User: The target is a bacterial carrier domain-containing protein.

Target sequence: MNRDDLLDVLTRYVANELLDGDAEDLDSSTPLLELGVLNSLETARMMGFVQKKYGITIPSESLKVENLQTISAIADLVYDARPRQP

Starting nanobody, numbered sequentially: EVQLVESGGGVVQPGGSLRLSCAASGFTLSRWVMYWYRQAAGIERELIAAILRSGRGLYVDSVKGRFTISRDNSENTMYLQMNSLRAEDTGLYYCARVSSDDPNTVTGRGPLSWGQGTLVTVSS

Computed backbone of the complex, before any changes:
């Protein structure tokens, strides 16, 4: 998976699962935490989705407010947590 | 050229209402996620509301239930209806857009484009 594909998948997740809308409603810099789109429960559900789809587990020390502000920040977090390819 | 012009600020008593306007030119407002920010003296600008391209409004907790963001696409203008105003709402109010060239960019991280601001003073 590349970062652009990941970003698209996460944008669709947020739009569809959290906002009941189209992915084109959002931009990747919309402040999700400040606007109440994400809370700790919704974040855990999204991380579970990531684990199920990609097999990626985010280290708990990386789940900080600054890493979860926007879709772009979350995409960077997930992309950086990728396992090394064989 | 992208321009944003805020208006509608003024002096109002606590509990009062104001409606701010953000007239946009150089771009189609409804193709972008748009924001309202405010800035009290000595404080960094703070986000207060967003309107998604669908027209759905999102709000920070401190204004939820009191402020309503909306837009009129035929006038290319965004609004902020502010009710039940409090002294802590005093500040300079800005509308803003992401500075990206493409409204559909999901990777945009550029700085926000700002208007000049409109002053709201809530005082007895």
């Amino acid at each position: 998976m590349n970062r652009d594909d990941l970003l698209d998948v996460l944008t669709r997740y947020v739009a569809n699962e959290l906002l009941d809308g189209d992915a084109e409603d959002l931009d990747s810099s919309t402040p999700l935490l400040e606007l109440g789109v994400l809370n700790s429960l919704e974040t855990a559900r999204m991380m579970g989705f990531v684990q199920k789809k990609y097999g990626i587990t985010i280290p708990s020390e990386s789940l900080k407010v600054e890493n979860l502000q926007t879709i772009s920040a979350i995409a960077d977090l997930v992309y950086d947590a990728r396992p090394r390819q064989p | 050229e992208v321009q944003l012009v805020e208006s509608g600020g003024g002096v109002v008593q606590p509990g009062g209402s104001l409606r701010l306007s953000c007239a946009a030119s150089g771009f189609t407002l409804s193709r972008w996620v748009m924001y309202w920010y405010r800035q009290a003296a000595g404080i960094e600008r703070e986000l207060i509301a967003a309107i998604l391209r669908s027209g759905r409004g999102l709000y920070v907790d401190s204004v939820k239930g009191r402020f309503t963001i909306s837009r009129d696409n035929s006038e290319n203008t965004m609004y902020l209806q502010m009710n039940s105003l409090r002294a802590e709402d005093t500040g300079l109010y800005y509308c803003a857009r992401v500075s990206s060239d493409d409204p559909n960019t999901v990777t945009g991280r550029g700085p926000l484009s700002w208007g000049q601001g409109t002053l709201v003073t809530v005082s007895s």

Advisor: All structures and outcomes here are computed predictions, untested by experiment.

User: Weaker or stronger: the binder with V106→P/T107→I?

Advisor: Weaker, by prediction. In the binder's CDR3 loop, V106 has no steady target contact and T107 only grazes target S72. The variant has no reliable pose, and such sparse contacts don't explain the decline. The start remains the incumbent.

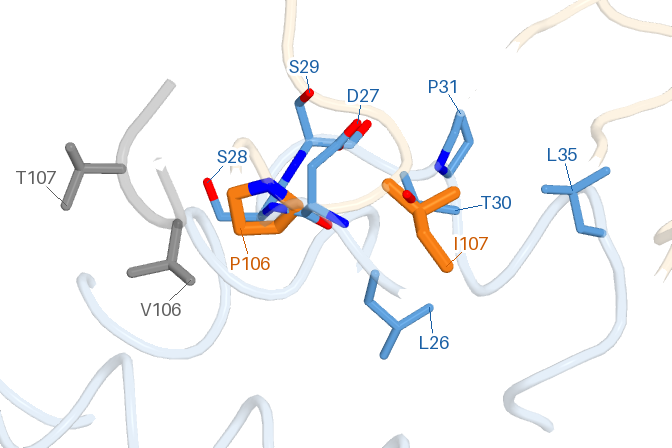
V106→P/T107→I is overlaid on the earlier pose, with old side chains gray, new ones orange, and target residues, including S28, S29 and P31, blue. These views use one predicted model apiece and draw its polar contacts as dashes; only those that persist from model to model count as bonds in the text.

User: Does Y35→E/L52→Y sacrifice binding strength?

Advisor: Yes, a great deal of predicted strength is sacrificed. Binder Y35 in CDR1 hydrogen-bonds to target T30 and rests on P31, while binder L52 in CDR2 lies against target D25 and L26. The variant cannot be placed confidently. Glutamate may suit this acidic surface poorly, and tyrosine may crowd position 52.

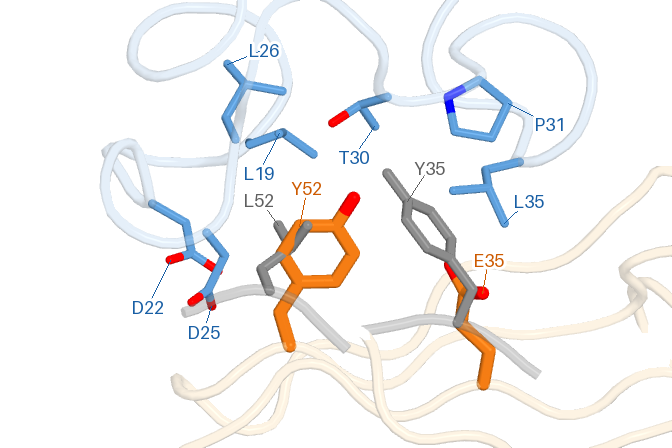
Y35→E/L52→Y is shown with target D25, L26, T30 and P31.

User: Does V33→I give the target a stronger partner than the incumbent?

Advisor: Yes, a stronger predicted partner. In CDR1, binder V33 touches target D27, whereas isoleucine reaches both D27 and L26. Its extra carbon plausibly extends the nonpolar packing. The edit is carried forward.

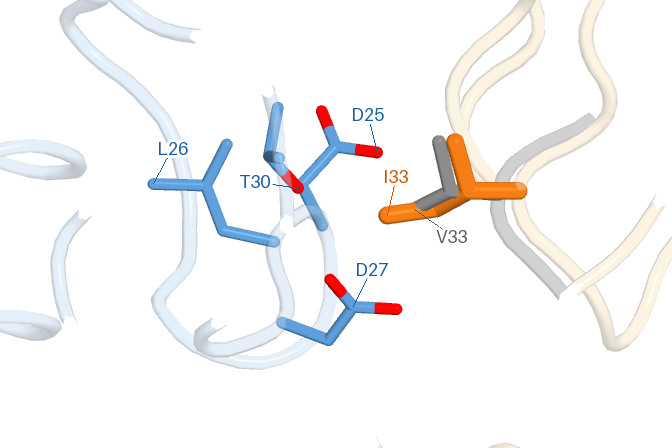
V33→I is shown with target L26 and D27.

User: What is the binding consequence of Y35→Q/Y59→L?

Advisor: Decline, predicted to be large. In the incumbent, Y35 rests on target P31, and Y59 in CDR2 only brushes target E34 and L35. No dependable pose emerges for the variant. Aromatic rings pack well against proline, so losing the ring at 35 is a plausible cause, though the trial doesn't isolate it.

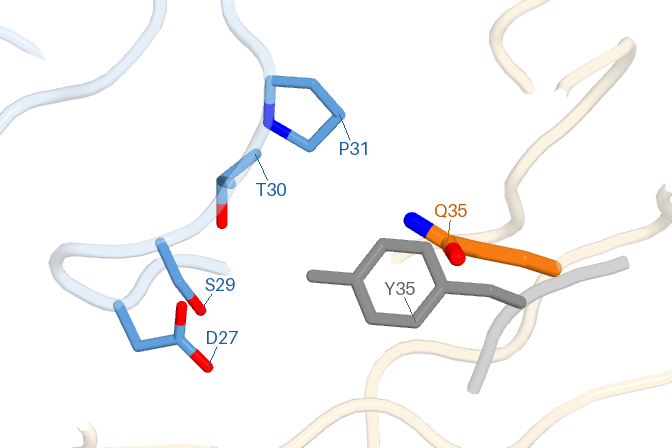
Y35→Q is shown with target T30 and P31.

User: Is A50→Y/V106→N a gain-of-affinity pair?

Advisor: No, it sharply reduces predicted affinity. Binder A50 in CDR2 sits against target L35, while binder V106 just grazes target L7. The new contacts are uncertain, but a space suited to alanine's methyl group may be too tight for tyrosine.

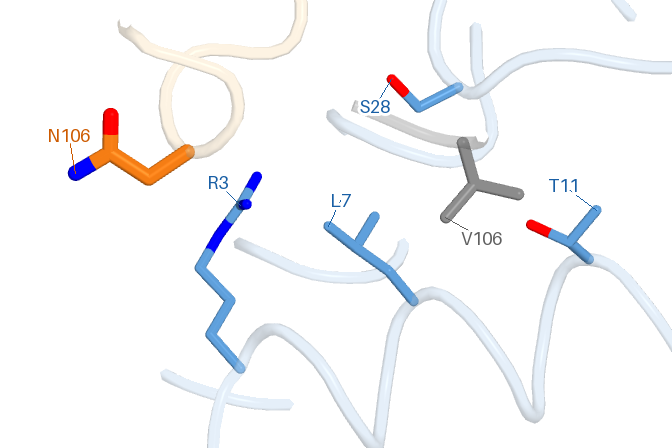
V106→N is overlaid on the earlier pose with target R3, L7 and T11.

User: Does L52→D/R53→V outperform the incumbent at binding?

Advisor: No, it is predicted to underperform badly. Binder L52 leans on target D25, and binder R53 hydrogen-bonds to the target backbone at E24 and L26 and, through its own backbone, to D25. The variant finds no convincing pose. Valine cannot make arginine's side-chain bonds, and aspartate may be repelled by the target's acidic loop.

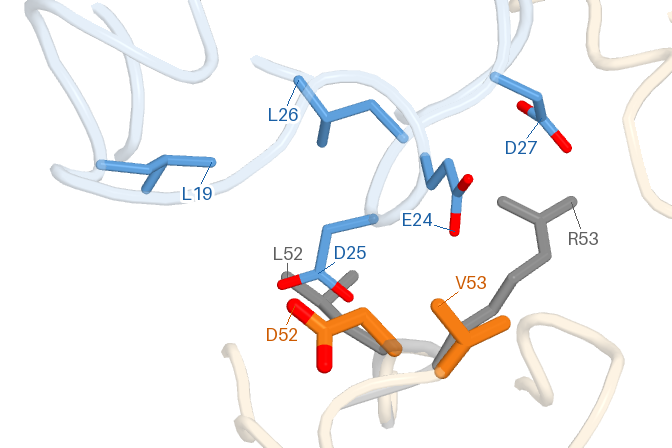
L52→D/R53→V is overlaid on the earlier pose with target E24, D25 and L26.

User: Weaker or stronger: the binder with L52→Y/V106→Y?

Advisor: Much weaker, as modelled. The edits replace binder L52, which meets target D25, and binder V106, which hardly reaches target L7. Neither tyrosine can be placed reliably. L52→Y again accompanies a large decline, suggesting a poor fit for the ring, although it has a companion edit each time.

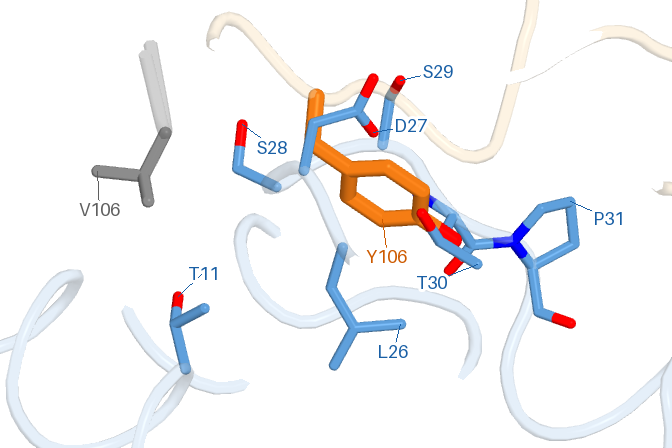
V106→Y is overlaid on the earlier pose with target T11, S28 and S29.

User: Does P103→D/V106→S sacrifice binding strength?

Advisor: No, predicted strength is roughly preserved. Binder position 103 makes no lasting target contact as proline or aspartate, and serine at 106 gives up only a faint touch on target L7. These CDR3 side chains seem to contribute little in this pose. The incumbent still carries V33→I alone.

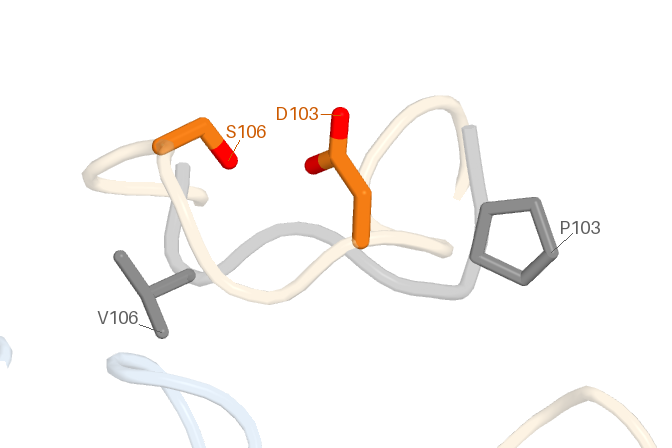
P103→D/V106→S is shown with the old binder overlaid on the new pose and no target residue close enough to draw.

User: Does R56→K/S99→T give the target a stronger partner?

Advisor: No, a weaker one is predicted. Binder R56 in CDR2 lies along target L19 and hydrogen-bonds to its backbone, whereas lysine only skims it. Binder R53 also loses its backbone bond to target D25. Neither residue at binder position 99 has a steady contact, so suspicion falls on losing arginine's longer reach and multiple hydrogen-bond donors.

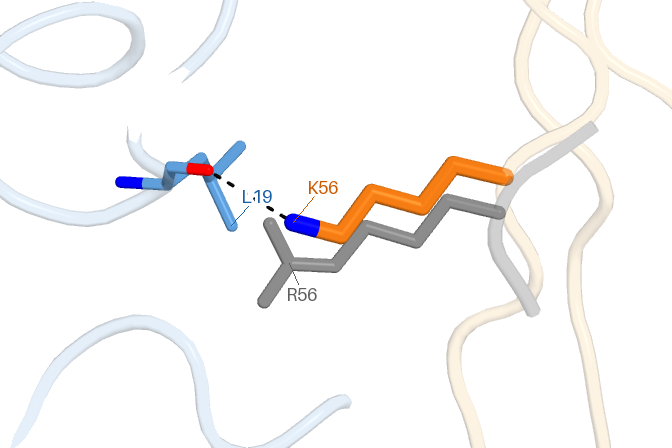
R56→K is shown with target L19.

User: What is the binding consequence of Y59→L/T105→V?

Advisor: Improvement, by prediction. Binder T105 has no steady contact, but valine settles against target P31, a sensible match of nonpolar surfaces. Binder position 59 only brushes target E34 and L35 either way. The pose shifts, and binder S100 now meets target D27 and forms backbone hydrogen bonds with S29, while binder R53 loses its bond to the backbone of target L26. Closer CDR3 engagement probably explains the gain, though neither edit is isolated. Both join V33→I in the incumbent.

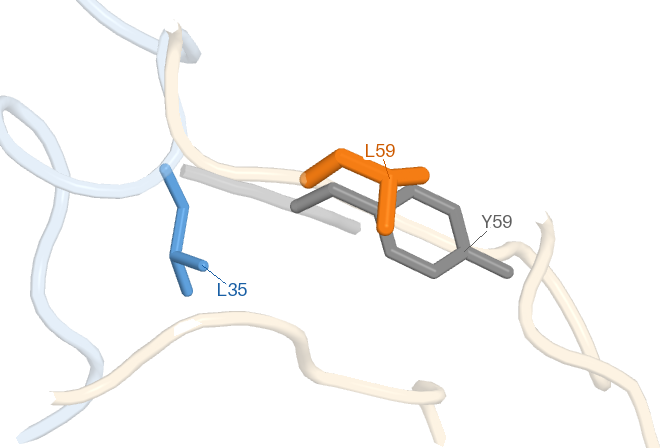
Y59→L is shown with target L35.

User: Is A50→L/S100→N a gain-of-affinity pair?

Advisor: No, it greatly reduces computed affinity. Binder A50 fits against target L35, yet the larger leucine only grazes target L26, T30 and L35 in a shifted pose. Asparagine at 100 loses serine's hold on target D27 and S29, and binder I33, L52 and R53 lose contacts too. Added bulk may be pushing the surfaces out of register.

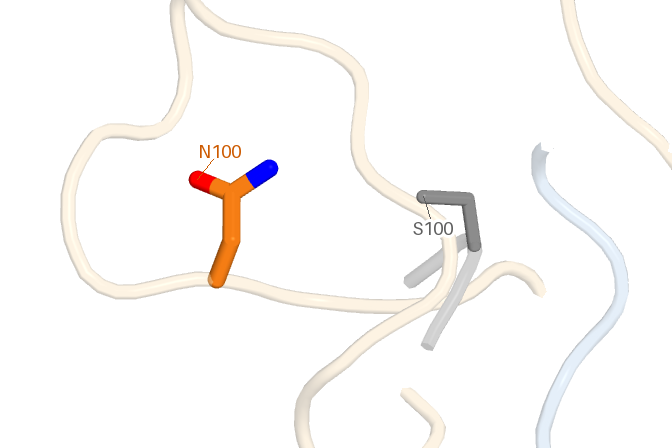
S100→N is shown with the old binder overlaid on the new pose and no target residue near enough to draw.

User: Does I33→V/S99→G outperform the incumbent?

Advisor: No, it underperforms by a wide predicted margin. Binder I33 contacts target L26 and D27, while binder S99 scarcely reaches target S29. The variant has no trustworthy pose. Valine may pack less fully and glycine may loosen CDR3, but this trial cannot separate the two.

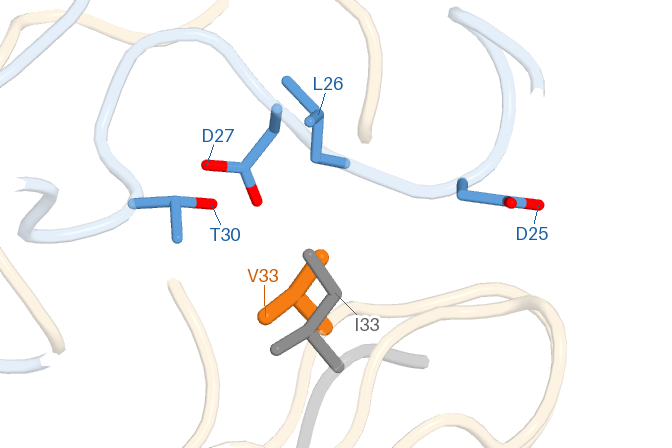
I33→V is shown with target L26 and D27.

User: Weaker or stronger: the binder with S54→Y?

Advisor: Weaker, in the prediction. Binder S54 in CDR2 hydrogen-bonds to target D25 through both backbone and side chain. Tyrosine keeps the backbone bond and spreads over target D22, E24 and D25, but the pose shifts. Binder R53 regains its bond to target L26, while binder S100 loses target D27 and S29. The local gains apparently fail to repay those losses.

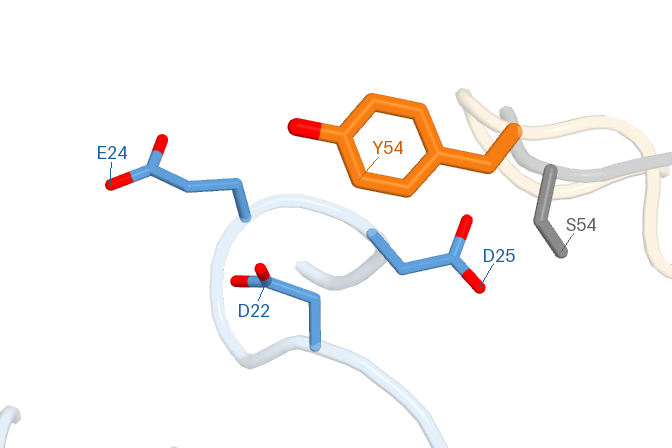
S54→Y is shown with target D22, E24 and D25.

User: Does R56→K/V106→S sacrifice binding strength?

Advisor: Yes, modelled strength is sacrificed. Lysine still rests on target L19 but lacks arginine's bond to its backbone. Binder V106, which in this incumbent lies against target P31 and E34, trades that packing for a backbone hydrogen bond to target S28 as serine. Binder R53 also loses its backbone bond to target D25. Either edit could be responsible.

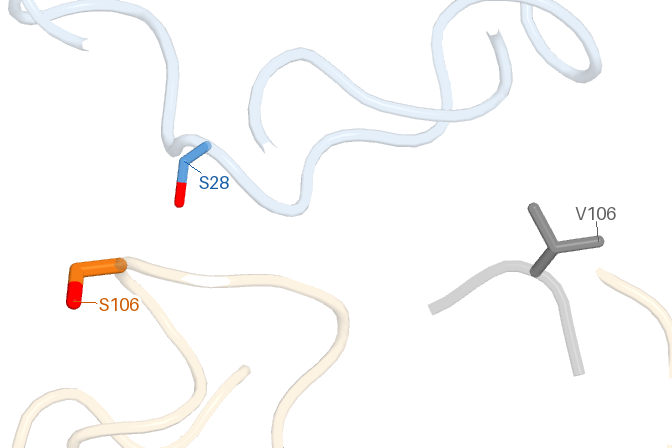
V106→S is shown with target S28, the old binder overlaid on the new pose.

User: Does L52→Y/R53→Q give the target a stronger partner?

Advisor: No, a far weaker one is expected. Binder L52 contacts target D25 and L26, while binder R53 hydrogen-bonds to target E24 and D25 and forms a salt bridge with D27. The variant's placement is uncertain. Neutral glutamine cannot replace the salt bridge, and tyrosine may again be too bulky.

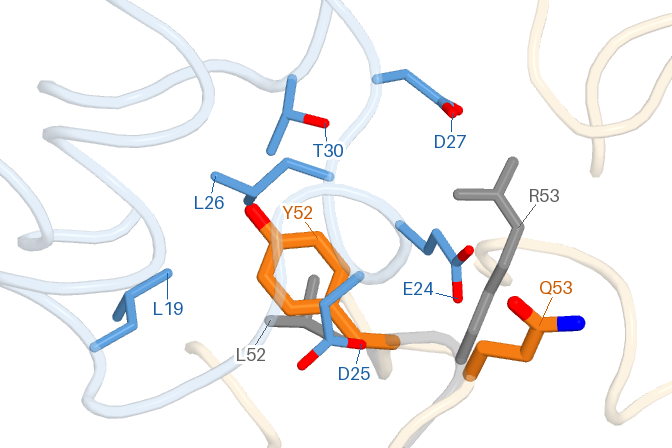
L52→Y/R53→Q is overlaid on the earlier pose with target E24, D25, L26 and D27.

User: What is the binding consequence of I33→F/L59→Y?

Advisor: Decline, and a steep one by prediction. Binder I33 nestles against target L26 and D27, binder L59 only skims target E34 and L35, and the variant yields no reliable pose. Phenylalanine may overfill position 33, but restoring Y59 also undoes part of a favorable pair.

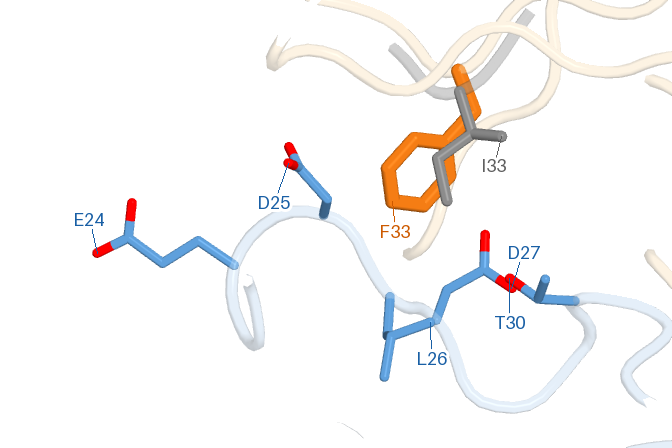
I33→F is shown with target D25, L26 and D27.

User: Is A50→W/S54→K a gain-of-affinity pair?

Advisor: No, predicted affinity falls heavily. The edits replace binder A50, against target L35, and binder S54, hydrogen-bonded to target D25. The new contacts cannot be read with confidence. Lysine might seem suited to an acidic loop, but it removes serine's hydroxyl, and tryptophan probably needs more room than position 50 offers.

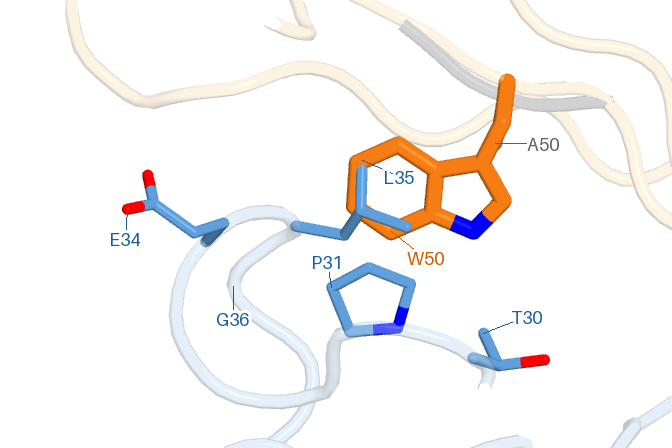
A50→W is overlaid on the earlier pose with target P31, E34 and L35.

User: Does I33→V alone outperform the incumbent?

Advisor: No, it is computed to underperform severely. Valine still touches target L26 and D27, but the pose shifts. Binder R53 gains contacts with target D25 and L26 yet loses its salt bridge to D27. Binder S100 loses its packing against target D27 and its backbone-to-backbone bond with S29. Here isoleucine seems to support a pose that serves other binder residues.

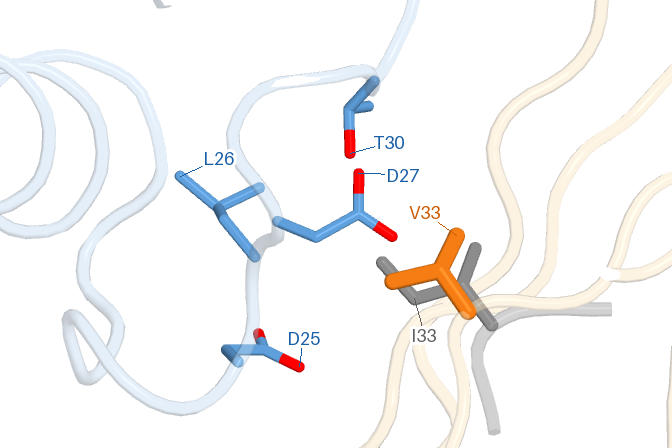
I33→V is shown with target D25, L26, D27 and T30.

User: Weaker or stronger: the binder with I33→V/S100→P?

Advisor: Stronger, by prediction, and it becomes the incumbent. Valine keeps contact with target L26 and D27, and proline retains serine's packing against target D27 and backbone bonding with S29. Binder R53 keeps its salt bridge and now lies against target D25, bonding backbone to backbone in place of its earlier bond, while binder L52 lets go of target L26. Since I33→V alone fares far worse, S100→P accounts for the rescue, perhaps because proline stiffens CDR3 in a shape that fits the target.

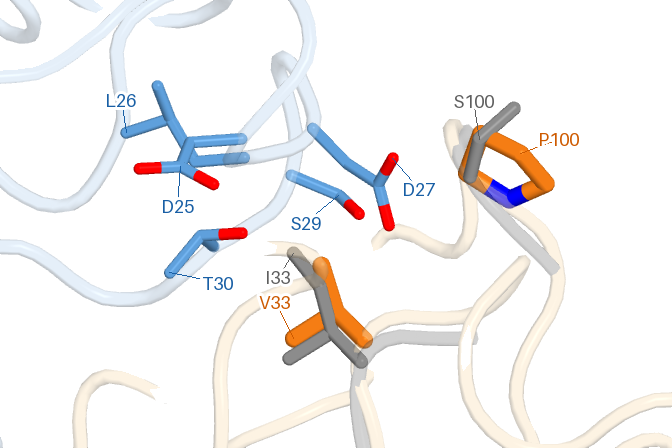
I33→V/S100→P is shown with target L26, D27 and S29.

User: Which design ranks highest overall?

Advisor: The one carrying Y59→L/S100→P/T105→V, with position 33 back at valine. It is predicted to bind far better than the start, with a confidently modelled interface.

Its sequence: EVQLVESGGGVVQPGGSLRLSCAASGFTLSRWVMYWYRQAAGIERELIAAILRSGRGLLVDSVKGRFTISRDNSENTMYLQMNSLRAEDTGLYYCARVSPDDPNVVTGRGPLSWGQGTLVTVSS

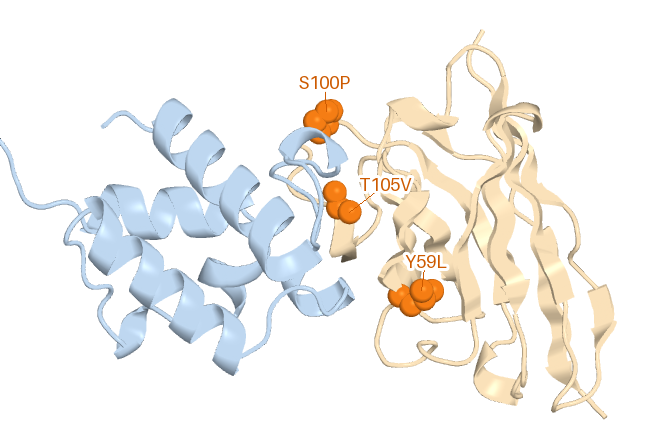
The whole final complex is shown with the target pale blue, the binder pale orange, and side chains that differ from the start as orange spheres.

User: What does this target want from a binder?

Advisor: The predictions favor a close fit along the target's acidic E24 to D27 stretch. In the binder, that means arginine at 53 for hydrogen bonds and a salt bridge, leucine at 52, a small serine at 54, and a branched aliphatic residue at 33. Isoleucine is preferred there alongside S100, while valine does well alongside P100. Arginine at 56 reaches the backbone of target L19.

Around target P31 and L35, they favor an aromatic Y35 and a tiny A50 in the binder, with L47 and L58, never varied, adding nonpolar contacts. In CDR3, they favor proline at 100 against target D27 and S29, and valines at 105 and 106 against target P31. Binder L59 has little contact, and its contribution remains unresolved.

They disfavor bulk at binder positions 50 and 54, phenylalanine at 33, tyrosine or aspartate at 52, and replacing Y35, R53 or R56, though most of that evidence comes from paired edits. Above all, they favor keeping CDR2 and CDR3 engaged together over adding contacts in one loop at the other's expense.